Engineer: This site on a DUF1797 family protein from the Terrabacteria group has exposed hydrophobic side chains set among acidic ones. How does a binder cover the greasy parts without burying carboxylates that have no partner?

The target sequence is: MDKSELSAILKRLEAMRTTEATEVQSRRFEKEGVQRGQVAYDPATSTYTLQEFNPDQTFEFDNIDLVAIELYDLLTDN

The starting nanobody is: AVQLQASGGGFVQPGGSLRLSCAASGFTVIDYYMGWFRQAPGKEREFVSAITSKNGNTYYADSVKGRFTISRDNSKNTVYLQMNSLRAEDTATYYCAAADRSRGFRRADFYWGQGTQVTVSS

Predicted structure:
């Protein structure tokens, strides 16, 4: 799989931590124009929440690297 | 009971290689996210590598990318970390960990093995 795609995911996740706002930040992740997931970051708890679609599931993460690999797995799902 | 047993640590000179093993019991390694973390004295435990439960995708921290390879052997229910081109900064206690999707991906909810010491020194 393309390692540059994983690097792009990490950069987007890292950007969520650097906002001026103290409110929850959210980003959509798509594969071929279809939304496969949505990640929310709560700076008050330093927690990422990943919402996956079809099937709908929600997971919480306290480590950015684990969010990245799950998203990569989701977006490259065969 | 879930147990993880890490082994394979030791002393090695810079540029050397080691292979760490994490033998699992009480669960099947392909059903879990399996990973390696490390902790140097006075530092926080940091992520090294992981392999996913679904597609077996691998992921590496930038500091080890190109030098370390995570793999698993389902017949032995064991995960490996092949460490090449070792450097002094790789010196740490290495821990294997397992994450069950149903329990979540918070490190407090992982199953952790006991550490194995890796020391890289000339």
């Amino acid at each position: 799989m393309d390692k540059s795609e994983l690097s792009a995911i990490l950069k987007r996740l890292e950007a969520m931590r650097t906002t001026e706002a103290t409110e929850v930040q959210s980003r959509r992740f798509e594969k071929e124009g279809v939304q496969r997931g949505q990640v929310a970051y709560d700076p008050a708890t330093s927690t990422y929440t990943l919402q996956e679609f079809n099937p709908d599931q929600t997971f919480e993460f306290d480590n950015i690297d684990l969010v990245a690999i799950e998203l990569y797995d989701l977006l490259t799902d065969n | 009971a879930v147990q993880l047993q890490a082994s394979g640590g030791g002393f090695v000179q810079p540029g050397g290689s080691l292979r760490l093993s994490c033998a699992a019991s009480g669960f099947t390694v392909i059903d879990y996210y399996m990973g390696w973390f490390r902790q140097a004295p006075g530092k926080e435990r940091e992520f090294v590598s992981a392999i996913t439960s679904k597609n077996g995708n691998t992921y590496y921290a930038d500091s080890v990318k190109g030098r370390f390879t995570i793999s698993r052997d389902n017949s032995k229910n064991t995960v490996y970390l092949q460490m090449n081109s070792l450097r002094a900064e790789d010196t740490a206690t290495y821990y294997c960990a397992a994450a069950d999707r149903s329990r979540g991906f918070r490190r407090a909810d992982f199953y952790w093995g006991q550490g194995t010491q890796v020391t890289v020194s000339s």

Analyst: Every structure and binding outcome here is computed, not measured. Numbering is sequential along each chain, with no antibody scheme. The nanobody's CDR1 and CDR2 meet a target helix bearing Asp65, Leu66, Ile69, Glu70 and Asp73. CDR3 also touches that helix, and reaches the target's strand at Phe59 to Phe61 and the loop beyond.

Engineer: The binder's Asn55, in CDR2, rests against target Asp73 and hydrogen bonds to it. Is the N55D variant a tighter or a looser binder than the start?

Analyst: Looser, by prediction, so Asn55 stays. No reliable pose emerges, but aspartate replaces a hydrogen bond donor with a negative charge, which probably repels target Asp73.

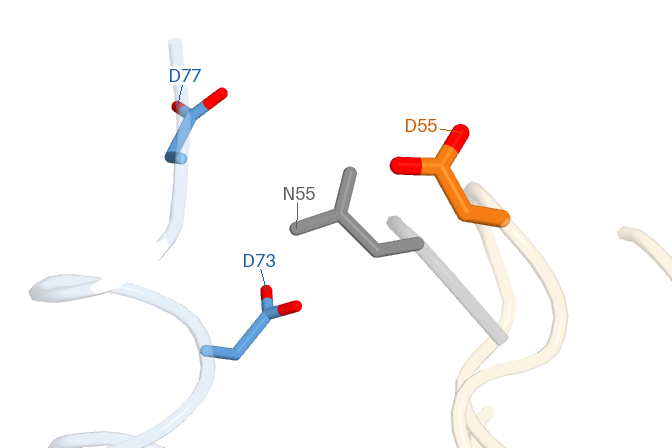
N55D near target Asp73 and Asp77, with the old side chain gray, the new one orange and target residues blue. Throughout, dashed lines are the polar contacts of just the one model drawn; a bond that most other predictions lack is treated as absent in the text.

Engineer: The binder's Tyr59 touches target Leu6, Asp65 and Ile69, hydrogen bonding to Asp65. Binder Phe105 covers target Phe59 and Phe61, and binder Phe110 meets target Leu66. Which way does affinity move with Y59I, F105I and F110I together?

Analyst: Downward, as computed, with no dependable placement. Isoleucine may lack the reach and flat surface of these rings, though the three mutations can't be judged separately.

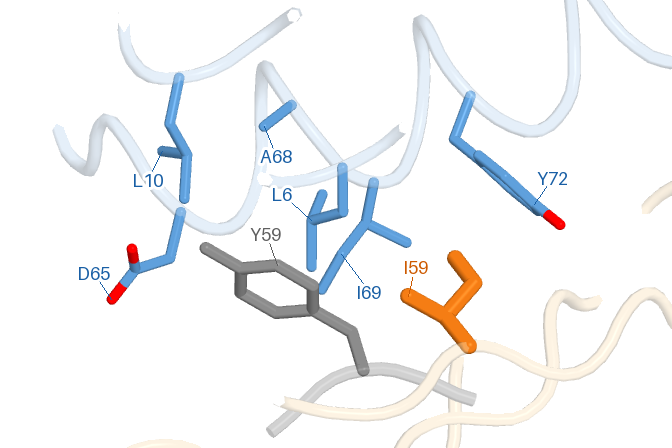
Y59I with target Leu6, Leu10, Asp65, Ala68, Ile69 and Tyr72.

Engineer: In CDR3, Arg107 lies against target Asp62, making a salt bridge and a hydrogen bond from its own backbone. Is R107E an improvement over the running best?

Analyst: No, it's predicted to be on par, and isn't kept. Glu107 puts a like charge near target Asp62, but retains the backbone bond and adds a hydrogen bond to target Asn63. Either that compensates, or the salt bridge contributes little.

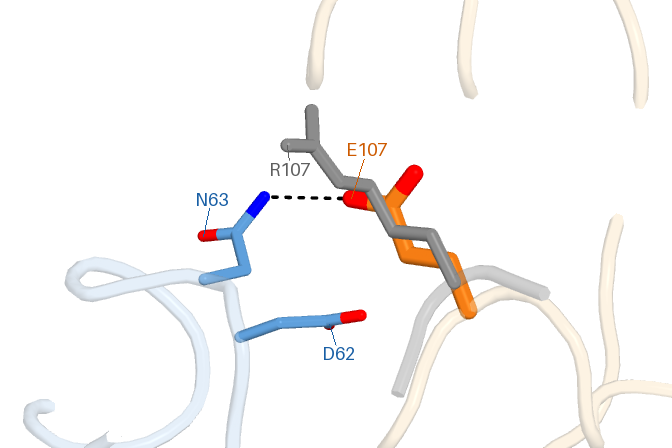
R107E beside target Asp62 and Asn63.

Engineer: Its neighbor Arg106 forms a salt bridge with target Glu60, hydrogen bonds to target Thr47 and touches target Asp62. Does R106K bind more tightly or more loosely?

Analyst: Neither; predicted affinity matches the running best, so arginine remains. Lys106 keeps the salt bridge and lies along target Glu60, Phe61 and Asp62. The bond to target Thr47 seems dispensable when the charge is preserved.

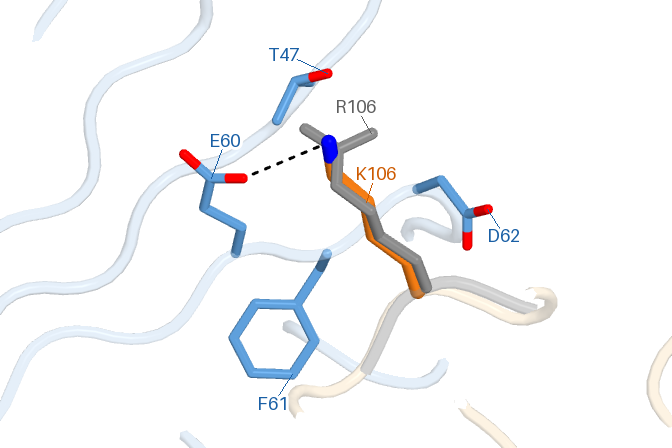
R106K with target Thr47, Glu60, Phe61 and Asp62.

Engineer: Take N55D, G104A and F105I together. The binder's Asn55 bonds to target Asp73, its Gly104 grazes target Glu60, and its Phe105 covers the target's strand phenylalanines while pairing backbones with Glu60. Where does affinity go?

Analyst: Downward in the prediction, and the pose is uncertain. N55D is already unfavorable alone, so this says little about the two CDR3 mutations.

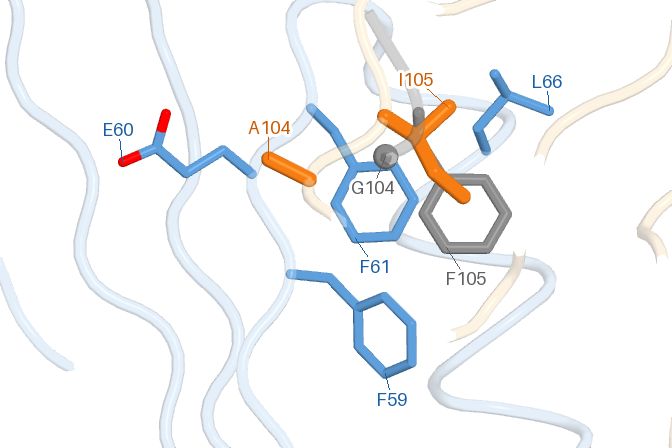
F105I and G104A with target Phe59, Glu60, Phe61 and Leu66.

Engineer: Ala50 in CDR2 only brushes target Ile69. Is A50F an improvement?

Analyst: No, modelled binding is on par, and alanine stays. Phe50 reaches target Leu66, so there is apparently room for a ring. The contacts don't explain why the added packing brings no gain.

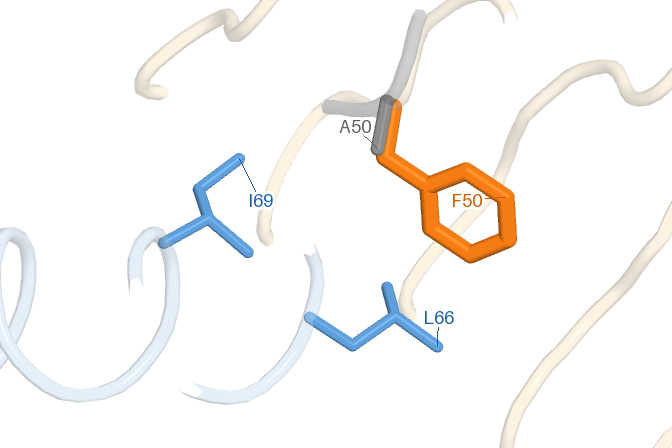
A50F near target Leu66 and Ile69.

Engineer: Thr52, also in CDR2, sits against target Ile69 and Asp73 and hydrogen bonds to the latter. Is T52M tighter or looser?

Analyst: It's expected to be looser, with no settled pose. Methionine has no hydroxyl to offer the carboxylate, and may be too long for this spot.

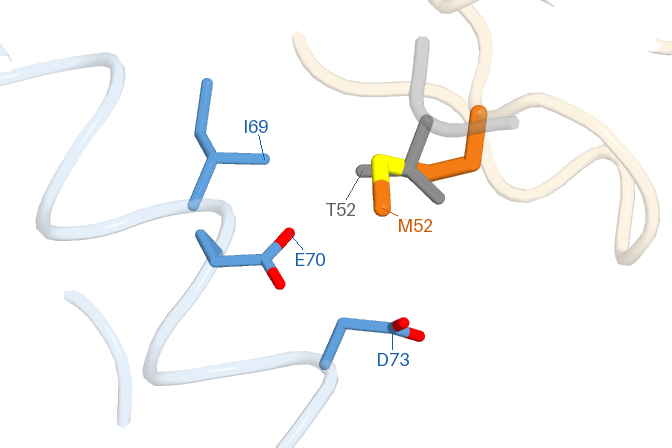
T52M with target Ile69, Glu70 and Asp73.

Engineer: Tyr33 in CDR1 leans on target Ile69 and hydrogen bonds to target Glu70. Which direction does affinity move with Y33M?

Analyst: Upward, by prediction, making this the running best. Met33 gives up the hydrogen bond and nestles against target Leu66 and Glu70. Elsewhere, binder Lys54 gains a salt bridge to target Asp77, binder Asn55 a backbone hydrogen bond to target Asp73, and binder Phe105 contact with target Glu70. A slimmer, flexible side chain may let the loops settle more closely on the helix.

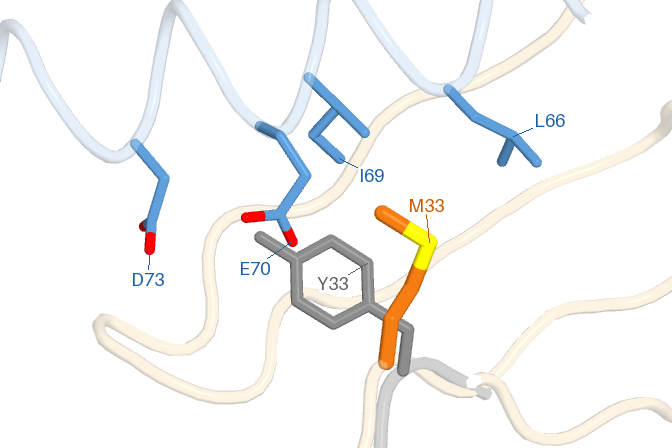
Y33M with target Leu66, Ile69, Glu70 and Asp73.

Engineer: With Met33 in place, the binder's Asn55 holds target Asp73 through side-chain and backbone hydrogen bonds. Does N55T improve on that?

Analyst: No, it's computed to be on par, and isn't adopted. Thr55 still touches target Asp73 and hydrogen bonds to it, suggesting that another small, neutral donor can do the job.

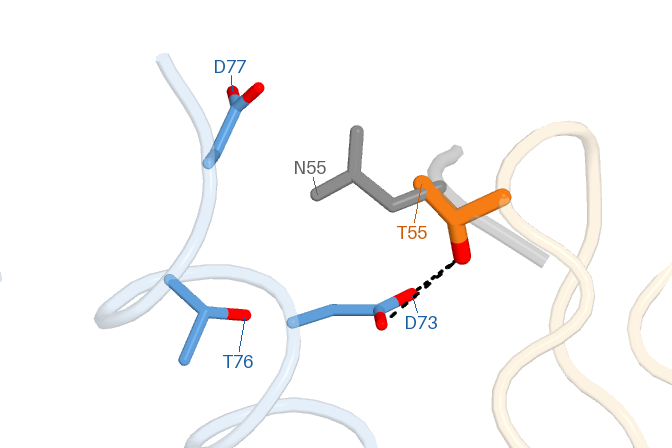
N55T with target Asp73, Thr76 and Asp77.

Engineer: Now consider N55L, R101G and F105N. Binder Asn55 bonds to target Asp73, and binder Phe105 contacts target Phe59, Phe61 and Glu70. CDR3's Arg101 bridges the target's Glu52 and Glu70, hydrogen bonds to its Gln57 and touches its Phe59. Tighter or looser?

Analyst: Far looser in the prediction, with no credible pose. Losing a donor, salt bridges and aromatic packing at once probably accounts for it, in unknown shares.

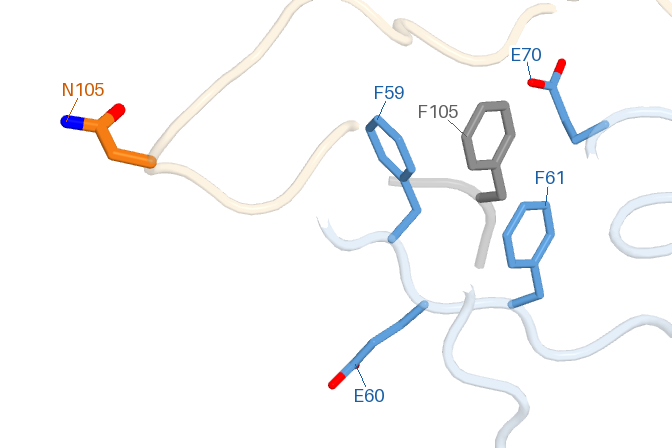
F105N, laid onto the earlier design's pose, with target Phe59, Glu60, Phe61 and Glu70.

Engineer: K54R, N55D and R101H change the binder's partners for target Asp77, Asp73 and the Glu52 and Glu70 pair, respectively. Which way does affinity move?

Analyst: Steeply downward, as modelled, and the placement is unreliable. Arg54 preserves its charge, but Asp55 adds an acid, and histidine is shorter than arginine and mostly neutral. That plausibly suits an acidic surface poorly, although R101H isn't isolated here.

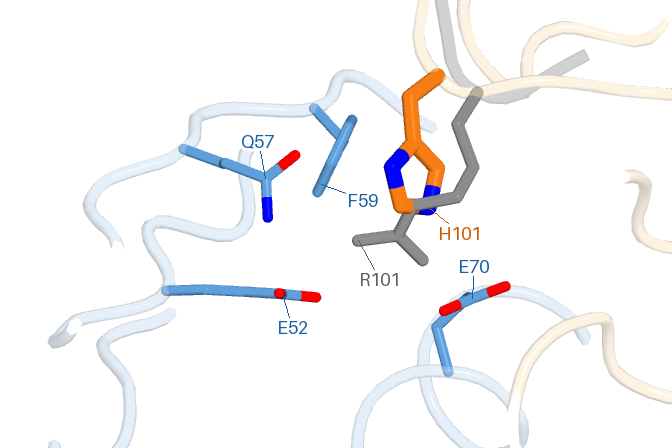
R101H with target Glu52, Gln57, Phe59 and Glu70.

Engineer: CDR2's Tyr59 now touches target Leu6, Leu10, Asp65 and Ile69, still hydrogen bonding to Asp65. Is Y59L an improvement?

Analyst: No, predicted binding is level, so the running best stands. Leu59 loses the hydrogen bond and the contact with target Leu10, but keeps the rest. Binder Asn57 picks up target Ile69, while the binder's Asn55 backbone bond and Arg107 salt bridge disappear. The ring itself seems unnecessary.

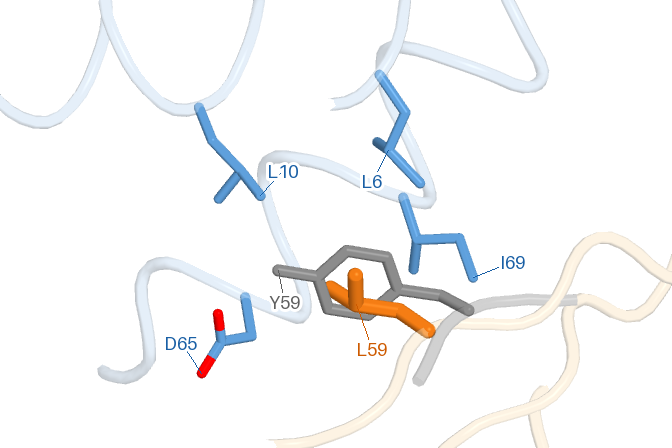
Y59L with target Leu6, Leu10, Asp65 and Ile69.

Engineer: The binder's Met33 rests on target Leu66 and Glu70. Is the M33I variant tighter or looser?

Analyst: Looser, as computed, with no trustworthy pose. Hydrophobicity alone appears insufficient: isoleucine is shorter and branches beside the backbone, so it may not fit where methionine does.

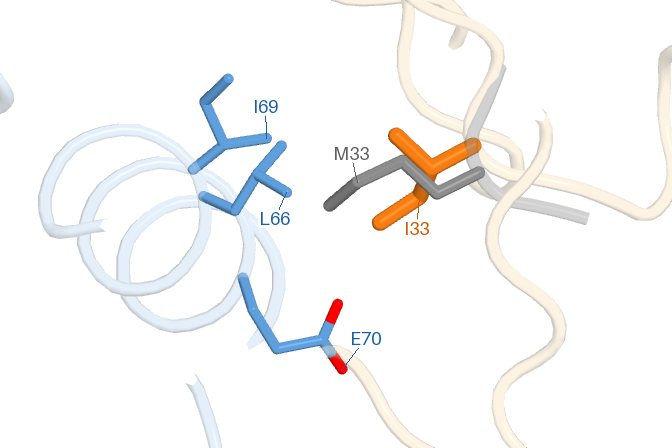
M33I with target Leu66, Ile69 and Glu70.

Engineer: Phe110 in CDR3 contacts just Leu66 on the target. Where does affinity go with F110A?

Analyst: Sharply downward, by prediction, and no clear pose remains. A methyl group probably leaves target Leu66 poorly covered. The ring may also support CDR3's shape, though the contacts can't establish that.

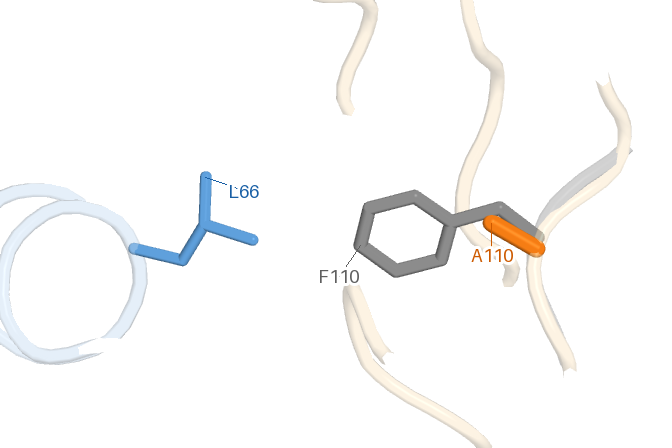
F110A, laid onto the earlier design's pose, with target Leu66.

Engineer: Return to binder Tyr59, lying across target Leu6, Leu10 and Ile69 and bonded to target Asp65. Is Y59Q an improvement?

Analyst: Yes, a predicted improvement, and it joins Met33 in the running best. Gln59 hydrogen bonds to target Asp65 and touches it and Ile69, leaving both leucines. Binder Arg106 also gains contact with target Phe61. Since leucine only matches tyrosine, the benefit may come from shedding bulk while keeping a donor.

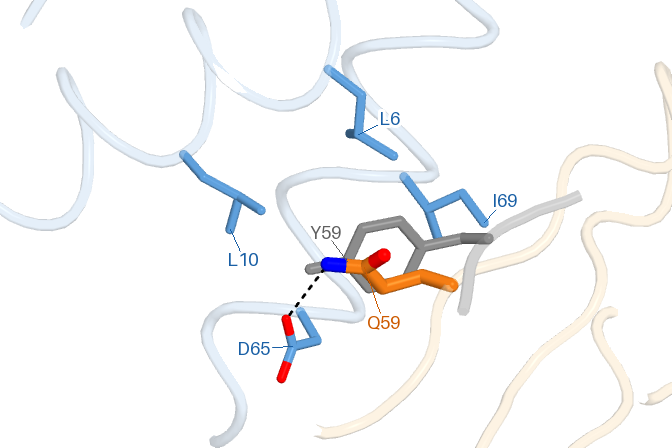
Y59Q with target Leu6, Leu10, Asp65 and Ile69.

Engineer: The binder's Ser53 has no consistent target contact, its Asn55 makes a backbone bond to target Asp73, and its Arg107 has a salt bridge and backbone bond to target Asp62. With S53A, N55T and R107Y, is binding tighter or looser?

Analyst: Tighter, as modelled, so all three carry forward. Ala53 skims target Asp73, and Thr55 hydrogen bonds to it. Tyr107 keeps the backbone bond and lies over target Asp62 and Asn63. Binder Arg106 gains a salt bridge to target Asp62, and binder Asn57 reaches target Met1. Tyrosine may add packing while its neighbor takes over the charge pairing. N55T alone is neutral on an earlier background, but no single mutation can be credited.

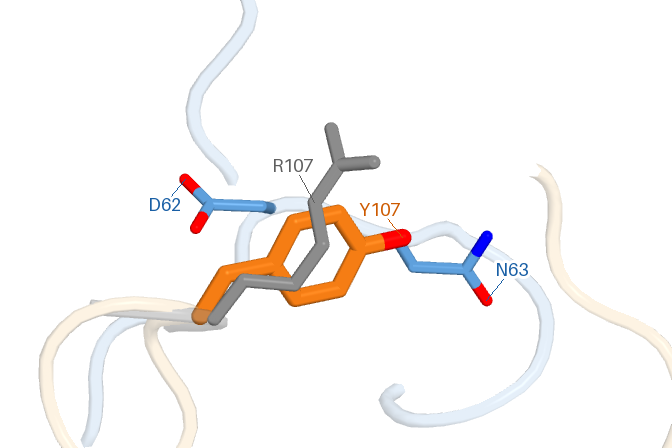
R107Y beside target Asp62 and Asn63.

Engineer: Binder Met33 now touches target Leu66, Ile69 and Glu70, binder Gln59 bonds to target Asp65, and binder Phe105 covers target Phe59, Phe61 and Glu70. Which way does affinity move with M33R, Q59K and F105V?

Analyst: Far downward in the prediction, without a convincing pose. Despite the nearby acids, the new charges may sit badly against the helix's hydrophobic face, and valine offers less surface than phenylalanine. These effects can't be separated.

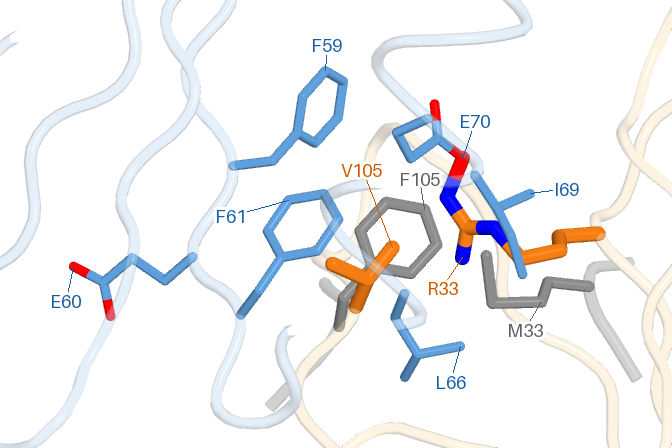
F105V and M33R with target Phe59, Glu60, Phe61, Leu66, Ile69 and Glu70.

Engineer: Which design comes out best overall?

Analyst: The one carrying Y33M, S53A, N55T, Y59Q and R107Y. It is predicted to bind far better than the start, with a confidently modelled interface.

Its sequence is: AVQLQASGGGFVQPGGSLRLSCAASGFTVIDYMMGWFRQAPGKEREFVSAITAKTGNTQYADSVKGRFTISRDNSKNTVYLQMNSLRAEDTATYYCAAADRSRGFRYADFYWGQGTQVTVSS

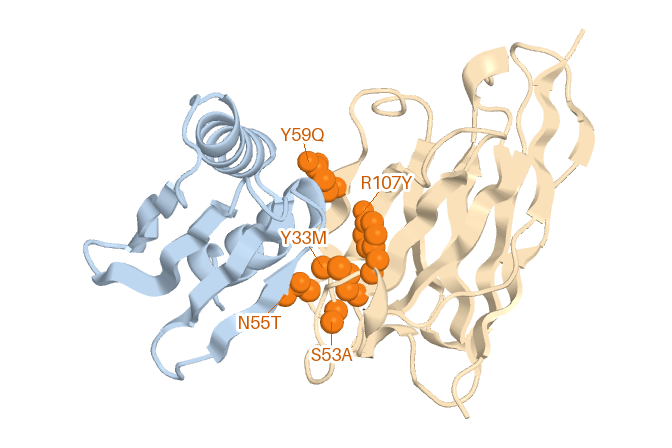
The final complex, with the target pale blue, the binder pale orange and side chains that differ from the start as orange spheres.

Engineer: So what does this target want from a binder?

Analyst: The predictions favor a fitted hydrophobic center bordered by partners for the acids. Over target Leu66, that means flexible methionine at binder position 33 and phenylalanine at 110. Binder Phe105 covers the strand's aromatic rings, and binder Arg101 pairs with target Glu52 and Glu70. Both look worth keeping, though their replacements appear only in combinations.

Along the helix, they favor neutral donors: the binder's Thr52, Asn57 and threonine or asparagine at 55 for target Asp73, and its Gln59 for target Asp65. Binder position 106 accepts arginine or lysine opposite target Glu60, while 107 bonds through its backbone and tolerates quite different side chains.

They argue against aspartate at binder position 55, methionine at 52, isoleucine at 33 and especially alanine at 110, and against stripping several rings or acid partners at once.